The target was the IraD/Gp25-like domain-containing protein.

Target sequence: MNGVNNRTGKRLSGVAHLRQSVSDILTTPIGSRVLVRDYGSDLFSLVDNPRDDLTRLQIIAASATALARWETRLKVRRVLVSFPEGESGCVLDIEGINKETNLPVRTGDITIYGKQL

Starting nanobody, numbered sequentially along the chain: QVQLQESGGGLVQPGGSLRLSCAASGFTFSNYGMSWVRQAPGEGREWVSVISSSGSRTYYVDSVKGRFTIARDNVKNTLYLLMDSLKSDDTAVYYCAKFEKLSGGKYDIYWGQGTQVTVSS

Predicted complex (target, then binder):
Amino acid sequence: MNGVNNRTGKRLSGVAHLRQSVSDILTTPIGSRVLVRDYGSDLFSLVDNPRDDLTRLQIIAASATALARWETRLKVRRVLVSFPEGESGCVLDIEGINKETNLPVRTGDITIYGKQL
Amino acid sequence: QVQLQESGGGLVQPGGSLRLSCAASGFTFSNYGMSWVRQAPGEGREWVSVISSSGSRTYYVDSVKGRFTIARDNVKNTLYLLMDSLKSDDTAVYYCAKFEKLSGGKYDIYWGQGTQVTVSS
């Protein structure tokens, strides 16, 4: 199934569309989409917490559940959580299986910016 | 091989209580953080609570704070969710999840099979 790139309007192949969907779900705060208020992730409420193991567990749980809800073509297997030096927020790398093809898929450099207070 | 088996679900009236259990085998349970996740009928999965490997630190989503308690017994290799003051909105299949910490901030995710909780008068 081919999607449309939301930045350029060009058609995307199946894998590129899946990668775009993963990034879009994780980087969209829940409630920020007027027509689909539940869409996205709760990651933005988590990334300003102390950078410890509990926060990593929260980020992983939020990522996995958001993707399971909104990108049903993907079975998430592995999440990488990185906290950039000197910056708020985190960077995610998602590894999983494309259920339609049974092939592995990875999408990285998904940046979740921290909120300003 | 990693095995996670949830139990303790059932039918309960609003205001009631349940204790869910997740029996873990095939890995050193005390080394890993754990989570409870739920999925209501017709909805996506929603994470509920997380607990550190030692059990010393916990976190809950706002909708269950003060009503649910996550706990672990690292001797019995069992994760628990103690649910009090249950509401109809808590009706869901509840899954336990293992987050296997790897090097470099990378985690593998393993899911259990789920146990049904139904809150209905």
């Amino acid at each position: 199934m081919n999607g449309v790139n939301n930045r350029t309007g060009k058609r995307l192949s199946g894998v590129a569309h899946l990668r775009q969907s993963v990034s879009d779900i994780l980087t969209t705060p829940i409630g920020s989409r007027v027509l689909v208020r539940d869409y996205g992730s709760d990651l933005f409420s988590l990334v300003d917490n102390p950078r410890d193991d509990l926060t990593r567990l929260q980020i992983i749980a939020a990522s996995a559940t958001a993707l399971a809800r909104w990108e049903t073509r993907l079975k998430v297997r592995r999440v990488l959580v990185s906290f950039p030096e000197g910056e708020s927020g985190c960077v995610l790398d998602i590894e999983g299986i494309n259920k339609e093809t049974n092939l592995p898929v990875r999408t990285g450099d998904i940046t979740i910016y921290g909120k300003q207070l | 091989q990693v095995q996670l088996q949830e139990s303790g679900g059932g039918l309960v009236q609003p205001g009631g209580s349940l204790r869910l259990s997740c029996a873990a085998s095939g890995f050193t349970f005390s080394n890993y953080g754990m989570s409870w996740v739920r999925q209501a009928p017709g909805e996506g999965r929603e994470w509920v609570s997380v607990i550190s490997s030692s059990g010393s630190r916990t976190y809950y989503v706002d909708s269950v704070k003060g009503r649910f308690t996550i706990a672990r017994d690292n001797v019995k290799n069992t994760l628990y969710l103690l649910m009090d003051s249950l509401k109809s909105d808590d009706t869901a299949v509840y899954y336990c999840a293992k987050f296997e910490k790897l090097s470099g901030g990378k985690y593998d995710i393993y899911w259990g099979q789920g146990t049904q909780v139904t809150v209905s008068s």

All structures and binding outcomes described here were computed, not measured in experiments.

## Step 1: Position 105

Substituting G to M at position 105, in the binder's CDR3, sharply reduced predicted binding. G105 had formed a backbone hydrogen bond with target V81, whereas the variant could not be placed reliably on the target. Glycine may have allowed a loop shape or close approach that methionine hindered.

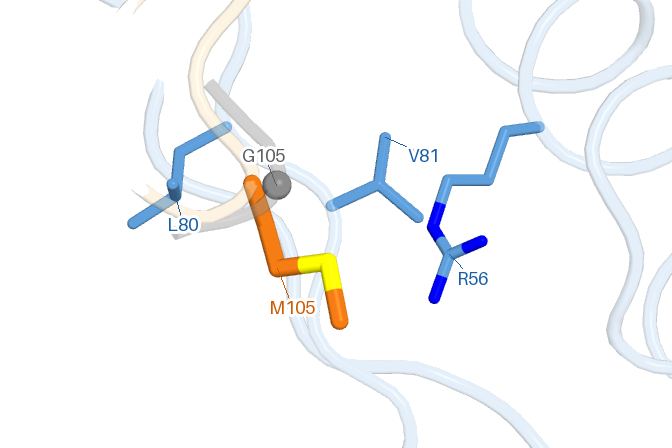
G to M at position 105, with the old residue in gray, the new one in orange, and target R56, L80 and V81 in blue. Dashes in these pictures mark polar contacts in a single prediction; some don't hold up in repeat predictions, and the text doesn't count them.

## Step 2: Positions 57, 105 and 107

This step combined R to K at position 57, G to R at position 105 and Y to F at position 107. Predicted binding was greatly reduced. In the parent sequence, the best design so far, R57 in CDR2 formed a salt bridge with target D52, while Y107 lay against target R56 and I60. No dependable model of the new complex emerged. Losing G105 was a plausible cause, though the other substitutions could have contributed.

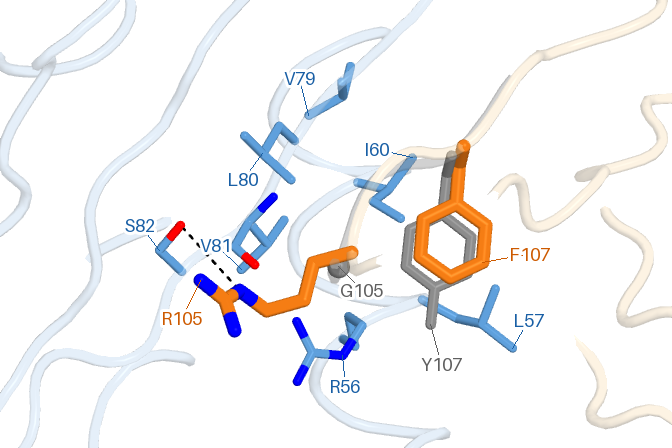
Y to F at position 107 and G to R at position 105, near target R56, I60, V79 and V81.

## Step 3: Positions 99, 101 and 108

Together, F to M at position 99, K to I at position 101 and D to E at position 108 strongly reduced predicted binding. Binder F99 had rested on the target's helical residues L57, I60 and A61, while K101 and D108 formed salt bridges with target D53 and R78, respectively. The variant's placement was uncertain, and the effects of altered packing and charge pairing could not be separated.

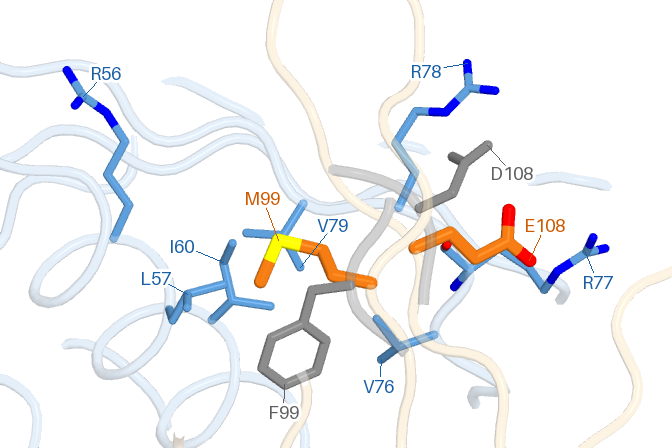
F to M at position 99 and D to E at position 108, overlaid on the parent's pose near target L57, I60 and R78.

## Step 4: Position 59

With Y to M at position 59, in CDR2, predicted binding was essentially unchanged. Tyrosine had contacted target Q58. Methionine reached both Q58 and L54, and binder V50 also met Q58. The aromatic ring thus seemed dispensable, but the added contacts brought no clear benefit, and the parent sequence was kept.

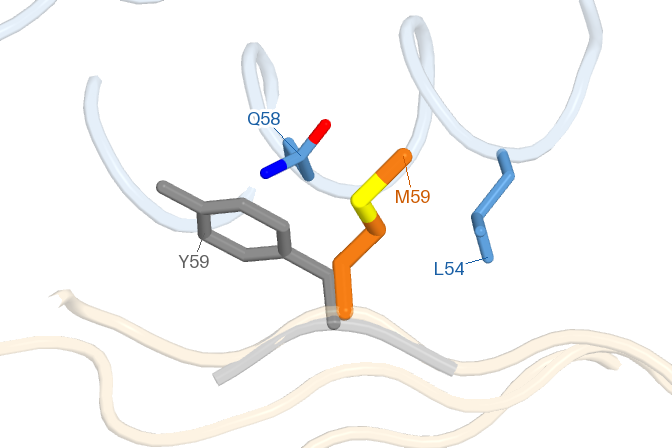
Y to M at position 59, beside target L54 and Q58.

## Step 5: Position 33

In CDR1, G to A at position 33 reduced predicted binding. G33 had only grazed target L57, and the alanine variant had no well-defined placement. Even a methyl group may have crowded this spot or altered the loop's shape.

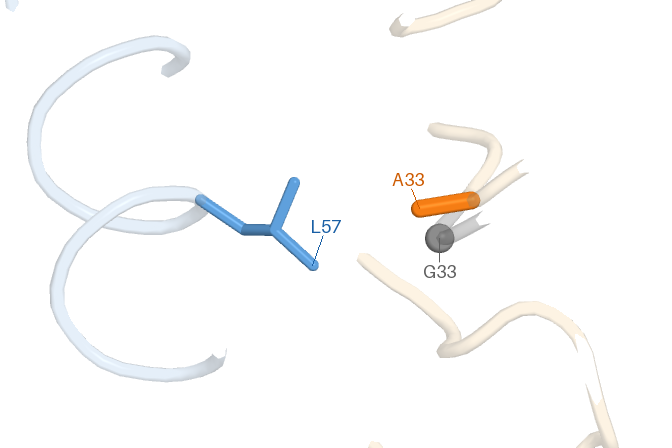
G to A at position 33, beside target L57.

## Step 6: Position 107

Changing Y to W at position 107 left predicted binding much reduced. Besides contacting target R56 and I60, Y107 had made a backbone hydrogen bond to V79 on a target strand. The variant gave no trustworthy complex, perhaps because the larger indole could not fit between helix and strand.

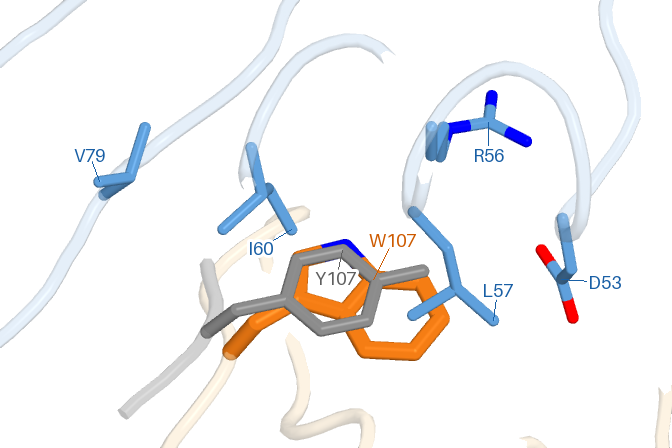
Y to W at position 107, among target D53, R56, L57, I60 and V79.

## Step 7: Position 52

Changing S to T at position 52, in CDR2, improved predicted binding. Serine had only brushed target L54 and L57. Threonine settled against L54, while binder V50 lost its contact with that residue. The extra methyl group probably suited the leucine's nonpolar surface while adding little bulk. T52 entered the parent sequence.

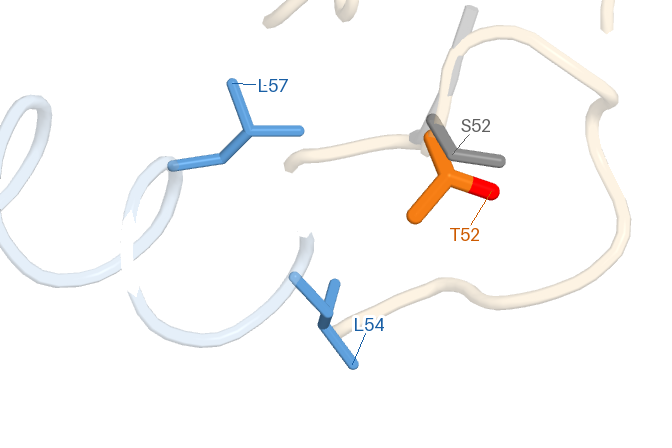
S to T at position 52, beside target L54 and L57.

## Step 8: Position 33

After G to M at position 33, predicted binding was severely reduced. Glycine had sat at the edge of target L57, but methionine's contacts could not be reliably modelled. Together with the alanine result, this suggested little room for a side chain here.

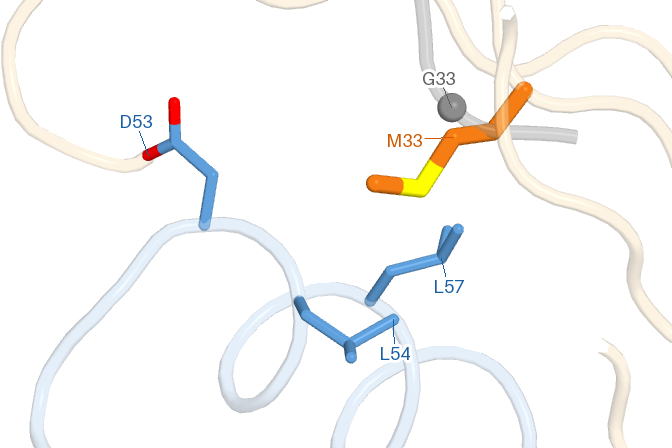
G to M at position 33, near target D53, L54 and L57.

## Step 9: Positions 99, 104 and 106

Combining F to L at position 99, G to P at position 104 and K to Y at position 106 reduced predicted binding. Binder L99 still reached target L57 but no longer I60 or A61. Y106 lay against target R78 and L80 as lysine had, without putting a positive charge beside R78. P104, like glycine, only skimmed target L80. Lost packing or proline's backbone restriction may have outweighed the relief of charge repulsion.

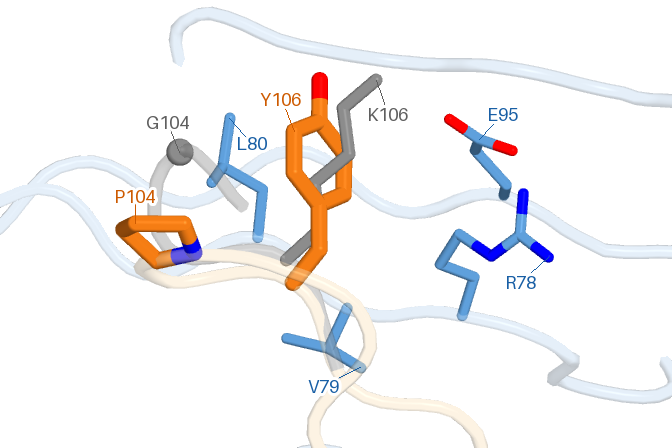
K to Y at position 106 and G to P at position 104, near target R78, V79, L80 and E95.

## Step 10: Positions 57, 105 and 107

The substitutions were R to V at position 57, G to M at position 105 and Y to M at position 107. They reduced predicted binding drastically, and no reliable complex was obtained. Valine could not reproduce R57's salt bridge to target D52, and M107 lacked the ring that had lain by target I60. M105 had already been damaging alone, so the cost of the others remained unknown.

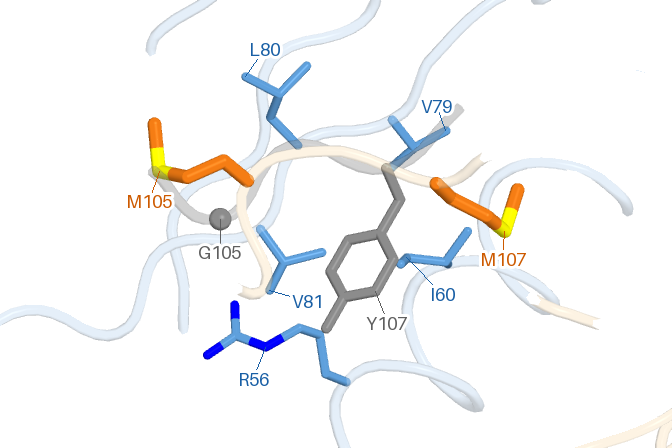
Y to M at position 107 and G to M at position 105, near target R56, I60, V79 and V81.

## Step 11: Position 59

With Y to T at position 59, predicted binding was improved. In this background both tyrosine and threonine touched target L54 and Q58, and the substitution cost binder W47 its contact with Q58. These contacts did not explain the gain, although a compact side chain may have fitted more easily against the helix. T59 was carried forward alongside T52.

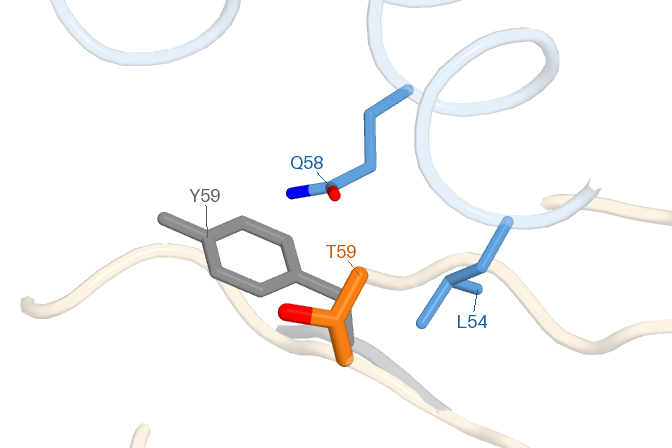
Y to T at position 59, beside target L54 and Q58.

## Step 12: Position 50

In CDR2, V to M at position 50 greatly reduced predicted binding. Valine had contacted target L57, and methionine extended to Q58 and A61 as well. In the binder's framework, however, W47 lost a hydrogen bond to target D42, and E43 lost its salt bridge to target R69, along with an unfavorable approach to D38. The longer side chain may have shifted the binder, gaining local contact at the expense of the wider fit.

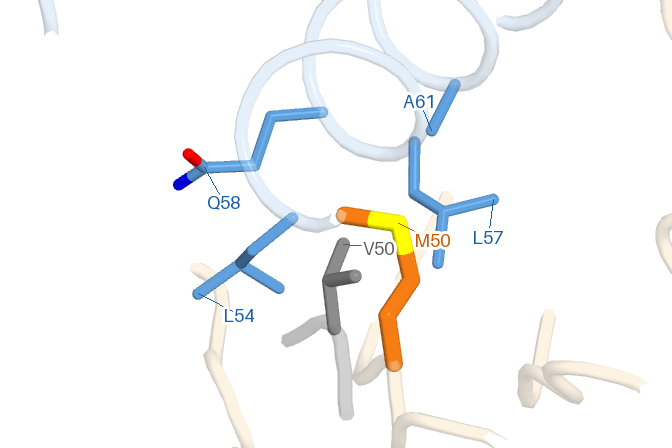
V to M at position 50, among target L54, L57, Q58 and A61.

## Step 13: Positions 51, 59 and 105

This step joined I to L at position 51, T to Q at position 59 and G to T at position 105. Predicted binding was reduced. Contacts at positions 51 and 59 stayed the same. T105 kept the backbone hydrogen bond to target V81 and also packed against it, but binder K101 lost its salt bridge to target D53. Giving up either the compact T59 or the flexible G105 could have been responsible.

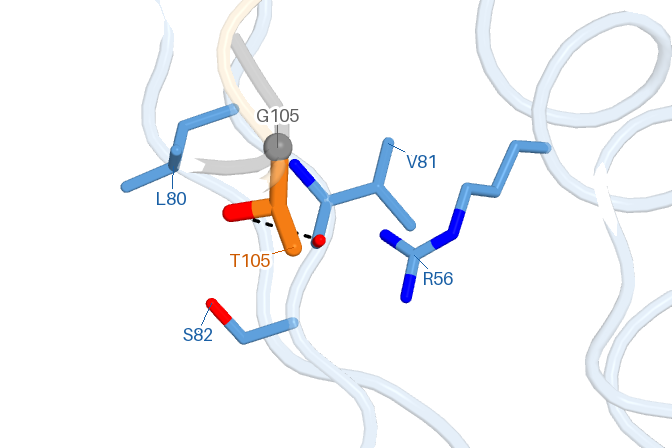
G to T at position 105, near target R56, L80, V81 and S82.

## Step 14: Position 99

On its own, F to V at position 99 sharply reduced predicted binding. The phenyl ring had spanned target L57, I60 and A61, whereas the variant found no convincing placement. Valine was probably too short, or branched too near the backbone, to fit this hydrophobic patch.

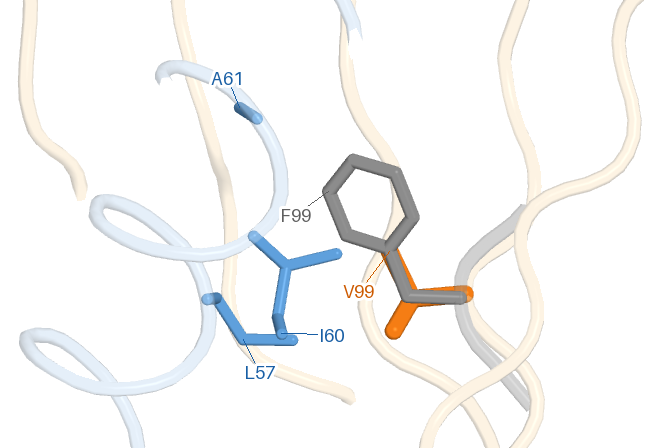
F to V at position 99, overlaid on the parent's pose near target L57, I60 and A61.

## Step 15: Positions 32, 104 and 106

Together, Y to V at position 32, G to S at position 104 and K to Y at position 106 improved predicted binding. K106 had held a positive charge near target R78. Y106 removed it, lay across target strand residues R78, V79, L80, D93 and E95, and hydrogen-bonded to target E95 and R106. Binder position 32 still made no consistent contact, and position 104 still only skimmed target L80.

Elsewhere, binder Y107 gained contact with target L57, while binder K101, L102 and G105 lost their respective salt bridge to D53, packing against R78 and hydrogen bond to V81. Tyrosine's ring and hydroxyl offered a plausible explanation for the gain, but no step isolated Y106, and it had made fewer contacts in step 9. All three substitutions entered the parent sequence.

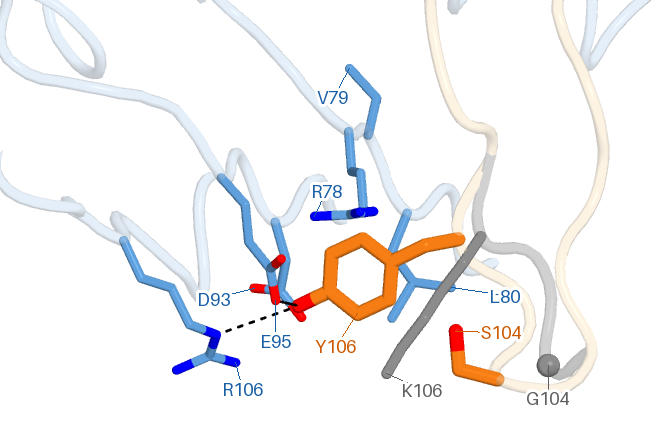
K to Y at position 106 and G to S at position 104, near target R78, L80, D93, E95 and R106.

## Step 16: Position 99

Substituting F to L at position 99 left predicted binding about the same. Leucine held on to target L57 but lost I60 and A61. Being longer than valine, it apparently supplied enough hydrophobic contact. This hinted that P104 had been the liability in step 9, although the backgrounds differed. The parent sequence kept F99.

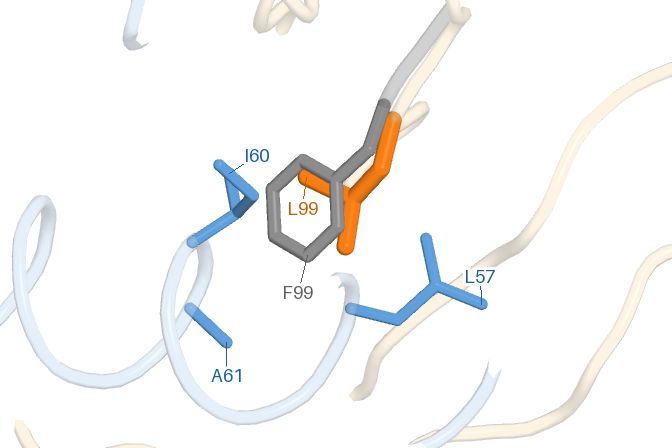
F to L at position 99, beside target L57, I60 and A61.

## What the predictions favored

The best design carried Y to V at position 32, S to T at position 52, Y to T at position 59, G to S at position 104 and K to Y at position 106. Its predicted binding was greatly improved over the start, and its interface was modelled with confidence.

Best sequence: QVQLQESGGGLVQPGGSLRLSCAASGFTFSNVGMSWVRQAPGEGREWVSVITSSGSRTTYVDSVKGRFTIARDNVKNTLYLLMDSLKSDDTAVYYCAKFEKLSSGYYDIYWGQGTQVTVSS

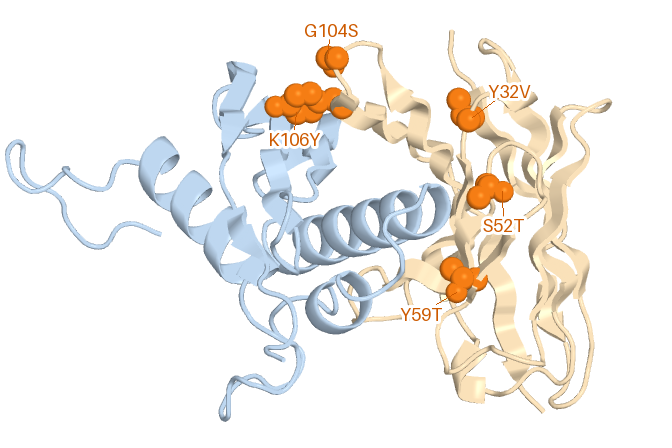
The whole final complex, with the target in pale blue, the binder in pale orange and side chains that differ from the start as orange spheres.

Against the target's helical surface around L54 to A61, the predictions favored compact binder side chains at V50, T52 and T59, with a larger hydrophobic residue, phenylalanine or leucine, at position 99. Framework residues V37, R45, W47 and W111 extended the packing over target A61, A62, A64 and T65, though they were never varied.

Along the target's strands, the favored design offered Y106 for packing and hydrogen bonding, in the company of V32 and S104. Binder Y107 and I109 paired their backbones with target V79 and R77 while both contacted I60. Binder E43, R57 and D108 supplied opposite charges to target R69, D52 and R78, although none was tested alone.

The predictions favored keeping glycine at binder positions 33 and 105, and avoiding methionine at 50, valine at 99, tryptophan at 107 and, less certainly, proline at 104. A side chain's fit to the available space appeared to matter more than how many target residues it touched.